Side-chain changes in a nanobody designed against thioredoxin

The target was thioredoxin from Pseudobdellovibrionaceae.

Target sequence: MEILTIETFKEKVFDFTEHKEWVFKGQKPAIIDFYADWCGPCHQLNPILQDTEEIFKDRVNFYKVNTEESPELSALFEVQSIPALLFIPLGEEPAMSAGVIPRDKLEQAIKEIFKLI

Starting nanobody, numbered sequentially rather than by an antibody scheme: EVQLQASGGGFVQPGGSLRLSCAASGYTLDDYAIGWFRQAPGKEREFVSAIGAADVEFTYYADSVKGRFTISRDNSKNTVYLQMNSLRAEDTATYYCAPRGSSIPSSRREEYDYWGQGTQVTVSS

Computed backbone of the complex, before any changes:
């Protein structure tokens, strides 16, 4: 699962220096996991995300953001607690979930928000 | 039968705040995502914000309201709130809330049904 920097975020997700309004640059829906190394619940979420990525990797891009290394990115989405997942559909507003999400709810959210079978 | 009622609208000066309520009678909101939409005169109903069911912490915000509006749920009161801060003339509209037949929220108007009466928000210019 790729860890985004400010530069790769602007390249793959949203160039906030070129646009004031949300304009998603990706070709597939994306999920971004906002985490920190000290965050115990973030470690609990990791295996759920890894299993889910294996199921959906051909249809969904999975990324991570280290909130201590890239605080500008967490501020951009007003991430106030971690873990947080940003769900980025194509052509629609992104959604945010907070805390450790159960595996079945994560899969349901991917299918419904991204309109996948 | 689900009946959602939006309330809390009113007249407010620019920069002011209002809190809208979306309440159900005879039905618990815990299992459903709830969306807020608004319609200004001469415009189509547009997405404002949505929140997931009680057992998931999901939120959606339209880009135009992000940072100014906060959606929340109080399960003990069977009510969803939309806190609107830093209000502007462009926020003037009738605001509606509606349930989605899923625990996962959506920004798409067509995925919500059973629209109740709206509540008018007027921000003086």
């Amino acid at each position: 699962m790729e860890i985004l920097t400010i530069e790769t975020f602007k390249e793959k997700v949203f160039d906030f220096t070129e646009h004031k309004e949300w304009v998603f640059k990706g070709q597939k829906p994306a999920i971004i996991d906002f985490y920190a190394d000290w965050c115990g619940p973030c470690h609990q979420l990791n295996p759920i995300l890894q299993d889910t990525e294996e199921i959906f990797k051909d249809r969904v891009n999975f990324y991570k953001v280290n909130t201590e290394e890239s605080p500008e990115l967490s501020a951009l989405f007003e991430v106030q607690s971690i873990p947080a997942l940003l769900f980025i559909p194509l052509g629609e507003e992104p959604a945010m979930s907070a805390g450790v999400i159960p595996r079945d709810k994560l899969e349901q959210a991917i299918k419904e928000i991204f309109k996948l079978i | 039968e689900v009946q959602l009622q939006a309330s809390g609208g009113g007249f407010v000066q620019p920069g002011g705040s209002l809190r809208l309520s979306c309440a159900a009678s005879g039905y618990t909101l815990d299992d459903y995502a709830i969306g807020w939409f608004r319609q200004a005169p001469g415009k189509e109903r547009e997405f404002v914000s949505a929140i997931g069911a009680a057992d998931v912490e999901f939120t959606y915000y339209a880009d135009s309201v992000k940072g100014r509006f906060t959606i929340s749920r109080d399960n003990s009161k069977n009510t969803v709130y939309l806190q609107m801060n830093s209000l502007r003339a462009e926020d003037t509209a009738t605001y509606y809330c509606a349930p989605r037949g899923s625990s996962i929220p959506s920004s798409r108007r067509e995925e919500y049904d059973y629209w109740g009466q709206g509540t008018q928000v007027t921000v003086s210019s």

All structures and binding outcomes were computed, and none was measured.

1. F58I+S102R+S107A gave a binder predicted to be tighter than the starting design. In CDR2, Phe58 had rested against target Phe87, Ser97, Ile101, Ala109 and Ile113, while the smaller Ile58 kept only Phe87 and Ser97. In CDR3, Arg102 replaced serine's hydrogen bond to target Glu112 with packing and a salt bridge, and Ala107 settled against target Glu93, which serine had only grazed. The new charge pair may have outweighed the lost packing, though no change was tested alone. All three were carried forward.

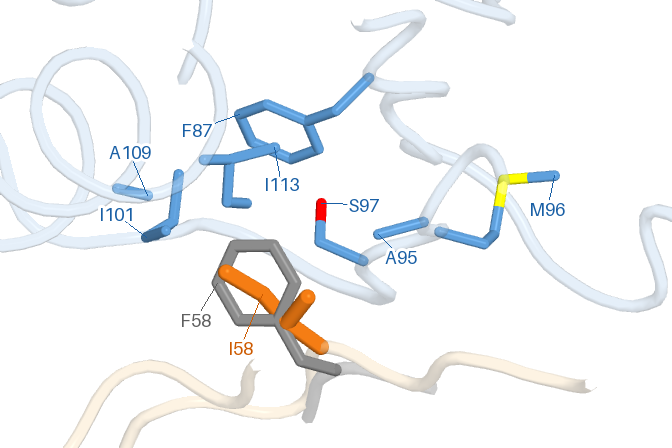
F58I beside target Phe87, Ser97, Ile101, Ala109 and Ile113, with the old side chain gray, the new one orange and target residues blue. Only one of the repeated predictions is pictured each time, with dashes for its possible hydrogen bonds; a bond that most other predictions lack is treated as absent in the text.

2. E57D+I104L brought a large loss of predicted affinity and was discarded. Binder Glu57 had shared a backbone hydrogen bond with target Ala98, and Ile104 had lain against the target helix at Gln108, Ala109, Glu112 and Ile113. The new design could not be placed reliably. Since charge and hydrophobicity were conserved, side-chain shape or backbone preference may have mattered.

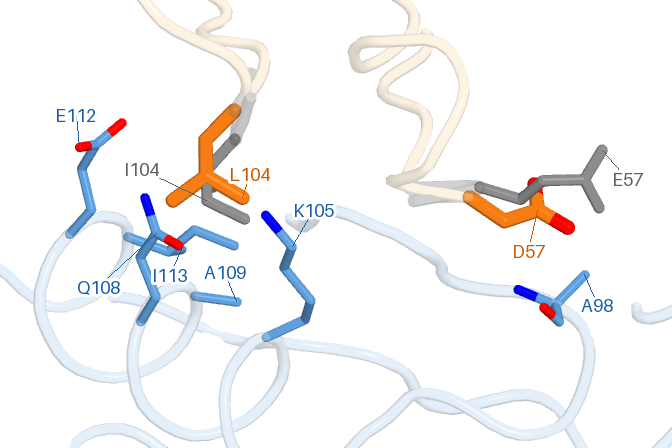
I104L and E57D with target Ala98, Gln108, Ala109, Glu112 and Ile113.

3. Under I104W+R108Y, computed affinity fell far below that of design 1, and no dependable binding geometry emerged. Tryptophan may have been too bulky for the helical patch under binder Ile104. Tyrosine removed the positive charge of binder Arg108 from beside target Lys115, but could not reproduce its salt bridge to target Glu92.

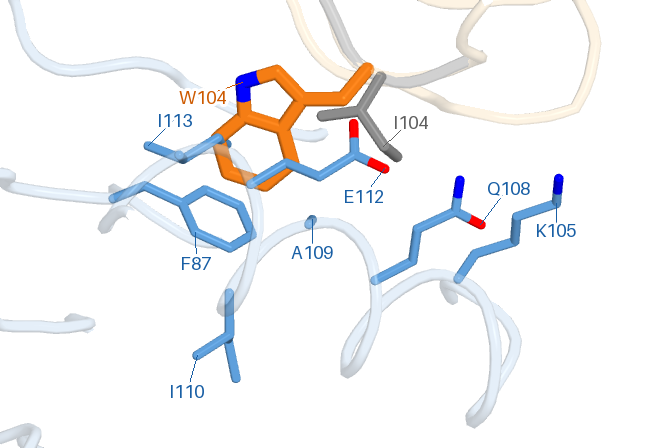
I104W laid onto the earlier design's pose, near target Phe87, Gln108, Ala109, Glu112 and Ile113.

4. The D55T+E57G design was expected to bind far less avidly than the best design so far. Its position on the target was uncertain. Binder Asp55 had only brushed target Lys105, and Glu57 had bonded to target Ala98 through backbone atoms that glycine also has. The old contacts therefore explained little, although glycine may have loosened CDR2.

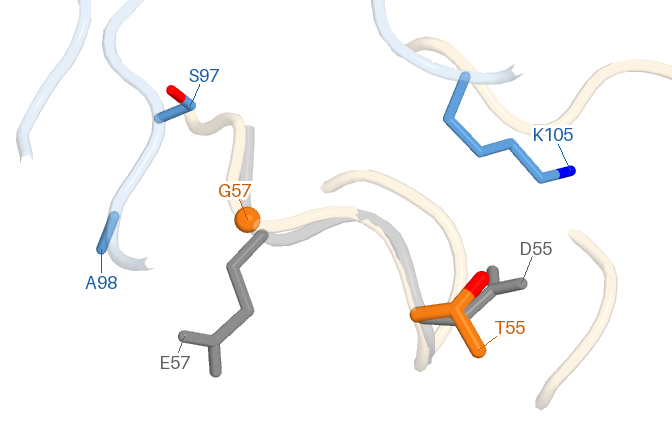
E57G and D55T laid onto the earlier design's pose, with target Ser97, Ala98 and Lys105.

5. T59I+I104V left a weaker predicted binder than design 1. Binder Ile59 kept threonine's backbone hydrogen bond to target Met96, and Val104 touched the same helical residues as isoleucine. Target Glu93 gained a salt bridge with binder Lys66, but also the like-charged binder Asp63 as a neighbour. These contacts gave no clear cause; valine, one carbon smaller, perhaps filled its site less well.

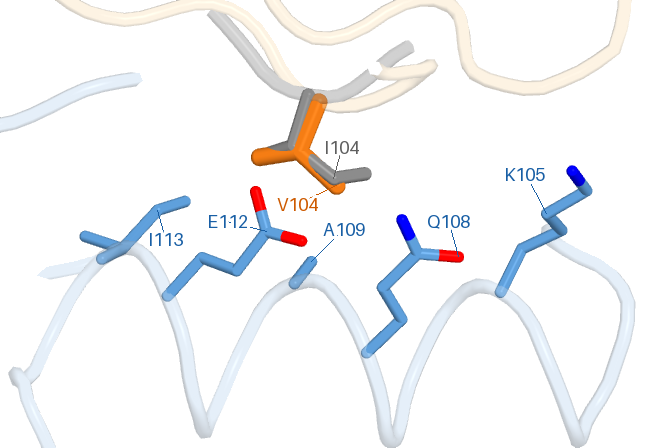
I104V beside target Lys105, Gln108, Ala109, Glu112 and Ile113.

6. With T59R+I104T, modelled target engagement was greatly reduced, and no trustworthy complex resulted. Threonine put a hydroxyl where binder Ile104 had met the nonpolar target Ala109 and Ile113, while arginine added a long, charged side chain at the backbone pairing with target Met96. Either could have been responsible. Design 1 remained the best so far.

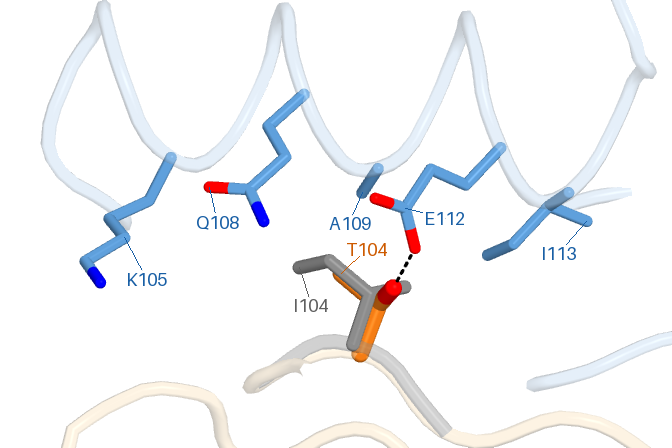
I104T with target Gln108, Ala109, Glu112 and Ile113.

7. E57G+I58F was predicted to bind much more loosely than the best design so far, and its contacts could not be assigned. Binder Ile58 had touched target Phe87 and Ser97, next to the backbone bond between binder Glu57 and target Ala98. Phenylalanine had fitted in the starting design, so bulk alone was an incomplete explanation, and the flexibility of glycine may have contributed.

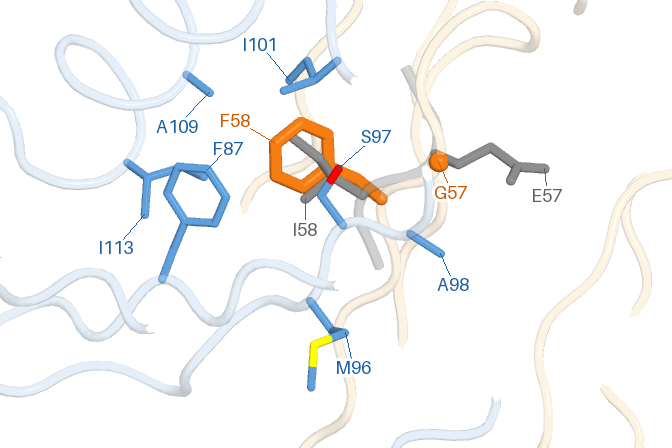
I58F and E57G near target Phe87, Ser97, Ala98 and Ile101.

8. I58Y+I104R produced a large predicted loss of affinity relative to design 1, with no reliable placement. Both changes replaced a binder isoleucine with something larger and more polar. Burying a hydroxyl near target Phe87, or a charge against target Ala109 and Ile113, would plausibly have cost favourable interactions with water.

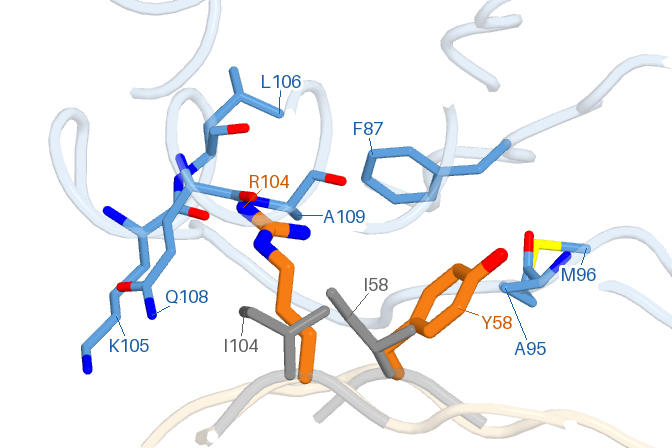
I58Y and I104R laid onto the earlier design's pose, near target Phe87, Met96, Lys105 and Ala109.

9. Under R100Y+R102I+I104K, expected affinity dropped steeply, and design 1 again stood. Binder Arg100 and Arg102 had formed salt bridges with target Glu112, which neither tyrosine nor isoleucine could do, and Lys104 brought charge to a hydrophobic contact. With no credible model of the new complex, these possible costs could not be separated.

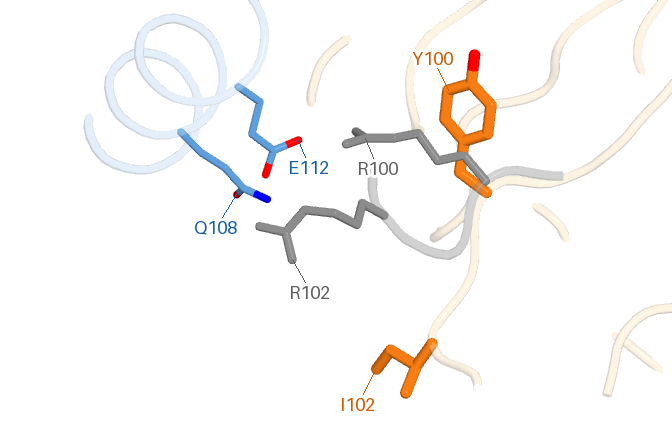
R102I and R100Y laid onto the earlier design's pose, with target Gln108 and Glu112.

10. The V56P+T59I design was predicted to bind more avidly than design 1, and both changes were kept. Binder Val56 had leaned on target Lys105; Pro56 instead met target Ile101 and hydrogen-bonded to Lys105 through its backbone. The backbones of binder Ala53 and Ala54 also bonded to that lysine, and binder Ile104 packed against it. Binder Ile59 still paired with target Met96, although Glu57 lost its bond to target Ala98 and Ile58 its contact with target Ser97. Proline's ring restricts the backbone and may have held CDR2 in a shape that presented carbonyl oxygens to the lysine.

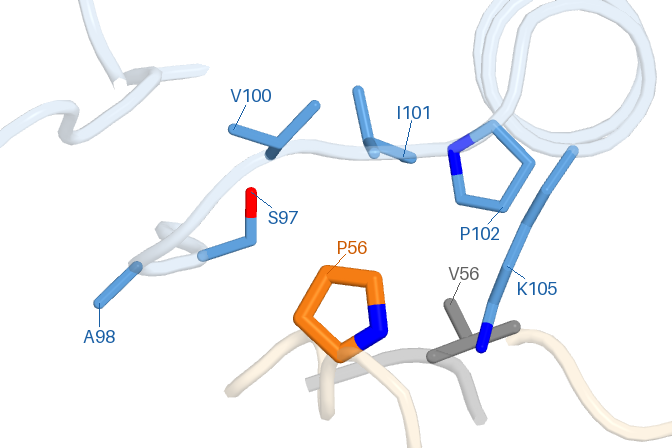
V56P beside target Ala98, Val100, Ile101, Pro102 and Lys105.

11. A54E+S103D made the binder weaker in prediction, so design 10 was retained. Binder Glu54 preserved the backbone bond to target Lys105, Asp103 hydrogen-bonded to target Gln108 where serine had hardly touched, and Pro56 gained packing against target Val100. The added contacts did not explain the loss. One possibility was that aspartate sat poorly near the helix bearing target Glu112.

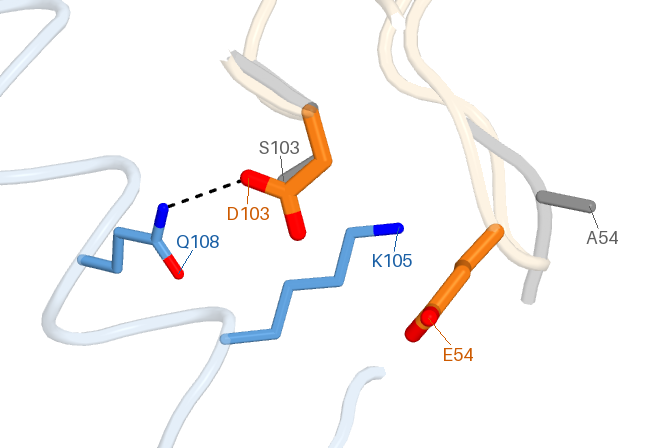
A54E and S103D with target Lys105 and Gln108.

12. I58F+R102S sharply reduced computed engagement relative to the best design so far, leaving the binding geometry unresolved. Serine gave up the salt bridge from binder Arg102 to target Glu112, and phenylalanine enlarged the side chain facing target Phe87. Both were starting residues, so the result suggested that at least one of their replacements in design 1 mattered here.

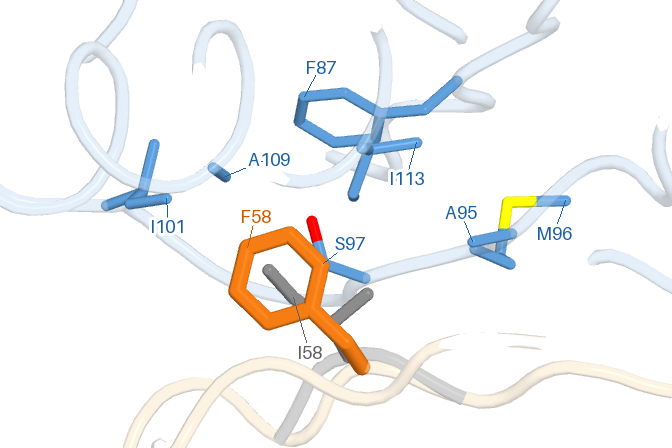
I58F among target Phe87, Ser97, Ile101, Ala109 and Ile113.

13. A54E+E57I yielded a binder modelled as tighter than design 10, and both changes were carried forward. Binder Glu54 kept the backbone bond to target Lys105. Ile57, like the glutamate before it, only skimmed target Met96, Ser97 and Ala98, and binder Ile58 lost its packing against target Phe87. The contacts did not account for the gain, though the β-branched Ile57 may have favoured an extended backbone. A54E had also appeared in design 11, so its own effect remained unclear.

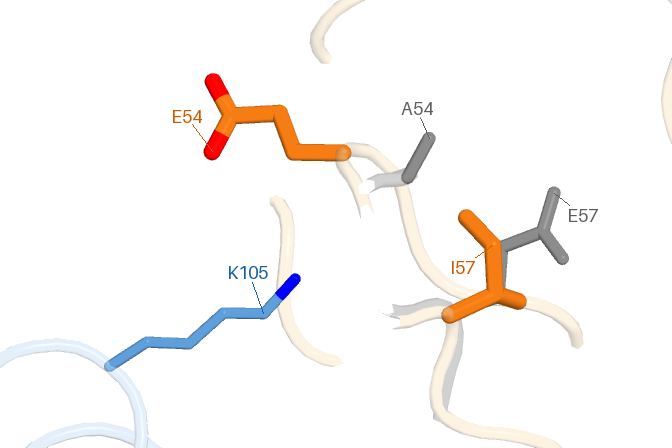
E57I and A54E with target Lys105.

14. P56L+I59T led to a large loss of predicted affinity against design 13. Binder Leu56 touched target Ile101 and Lys105 but lacked proline's contact with target Pro102. The backbone bonds from binder residues 53, 54 and 56 to Lys105 disappeared, as did the packing of binder Ile104 against it. Thr59 still paired with target Met96, and Ile57 gained a backbone bond to target Ala98. This largely reversed the rearrangement of design 10, consistent with proline shaping the loop.

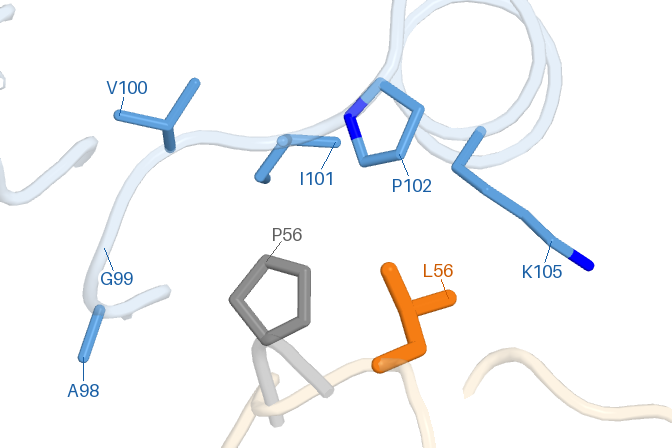
P56L beside target Ala98, Ile101, Pro102 and Lys105.

15. Under I59L+P105I, modelled affinity moved far below that of the best design so far, and no placement was convincing. Binder Ile59 had paired with target Met96 through its backbone, and binder Pro105 had scarcely reached target Ile113. An indirect cause seemed plausible, since leucine lacks the β-branching that suits a strand and losing proline could have relaxed CDR3.

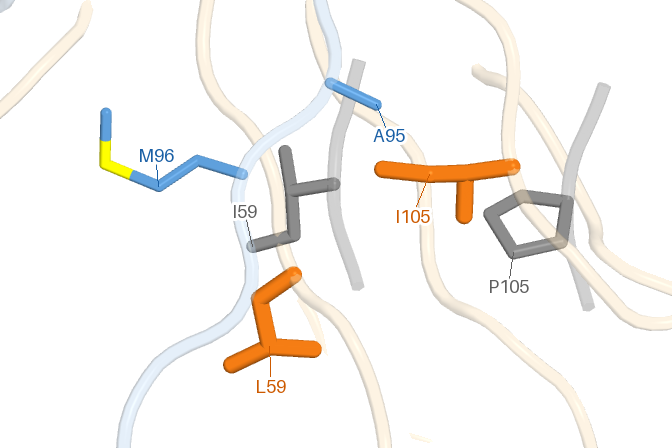
I59L and P105I with target Ala95 and Met96.

16. The P56L+I104L design was expected to bind far less avidly than design 13. With Leu56, CDR2 again lost its backbone bonds to target Lys105, along with its packing against target Ile101 and Pro102. Binder Leu104 kept target Ala109 and Glu112 but released Lys105, Gln108 and Ile113, and binder Arg108 lost packing against target Glu92. New contacts from binder Ile57, Ile58 and Ala107, to target Ala98, Ile113 and Glu93 respectively, apparently did not compensate.

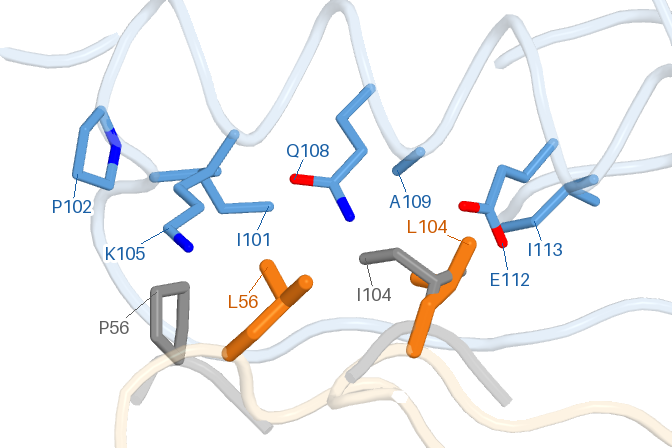
I104L and P56L near target Ile101, Pro102, Lys105, Ala109 and Glu112.

17. I59W+I104V left a weaker predicted binder than the best design so far. Binder Trp59 kept the backbone bond to target Met96 and added packing along Met96, Ser97 and Ala98, while binder Phe47, Asp63 and Ala107 gained contacts with target Glu93. However, Val104 did not reach target Lys105, and the CDR2 backbone bonds to that lysine were lost, which may have outweighed the additions.

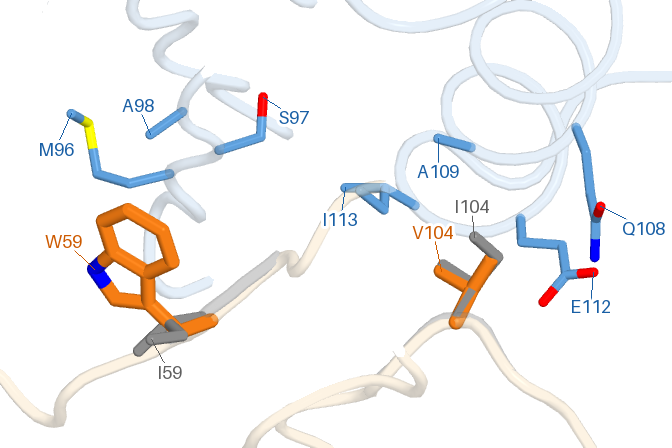
I104V and I59W with target Met96, Ser97, Ala98, Ala109 and Ile113.

Design 13 was the best overall, with a confidently modelled interface and far stronger predicted binding than the start. It carried A54E+V56P+E57I+F58I+T59I+S102R+S107A.

Final sequence: EVQLQASGGGFVQPGGSLRLSCAASGYTLDDYAIGWFRQAPGKEREFVSAIGAEDPIIIYYADSVKGRFTISRDNSKNTVYLQMNSLRAEDTATYYCAPRGRSIPSARREEYDYWGQGTQVTVSS

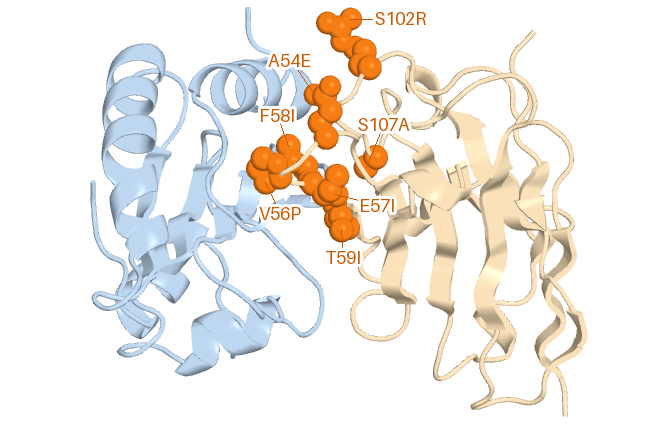
The whole final complex, with the target pale blue, the binder pale orange and side chains that differ from the start as orange spheres.

Because changes always came in groups, the preference at each position was an inference. The predictions favoured a binder that surrounded target Lys105 with the backbone of residues 53, 54 and 56, with proline at 56 resting on target Ile101 and Pro102. They favoured isoleucines at binder positions 57 to 59, the last pairing its backbone with target Met96, followed by Tyr60 against target Glu93, Pro94 and Ala95. In CDR3, they favoured Ile104 on the target helix, Arg100 and Arg102 paired with target Glu112, and Arg108 paired with target Glu92.

Every design that replaced binder Ile104 fared worse, even with leucine or valine. The predictions also disfavoured designs with leucine at binder position 56, glycine or aspartate at 57, an aromatic ring at 58, or arginine, leucine or tryptophan at 59, and those that removed the salt-bridging arginines. Added contacts were a poor guide to predicted affinity, especially when they came at the expense of the hold on target Lys105.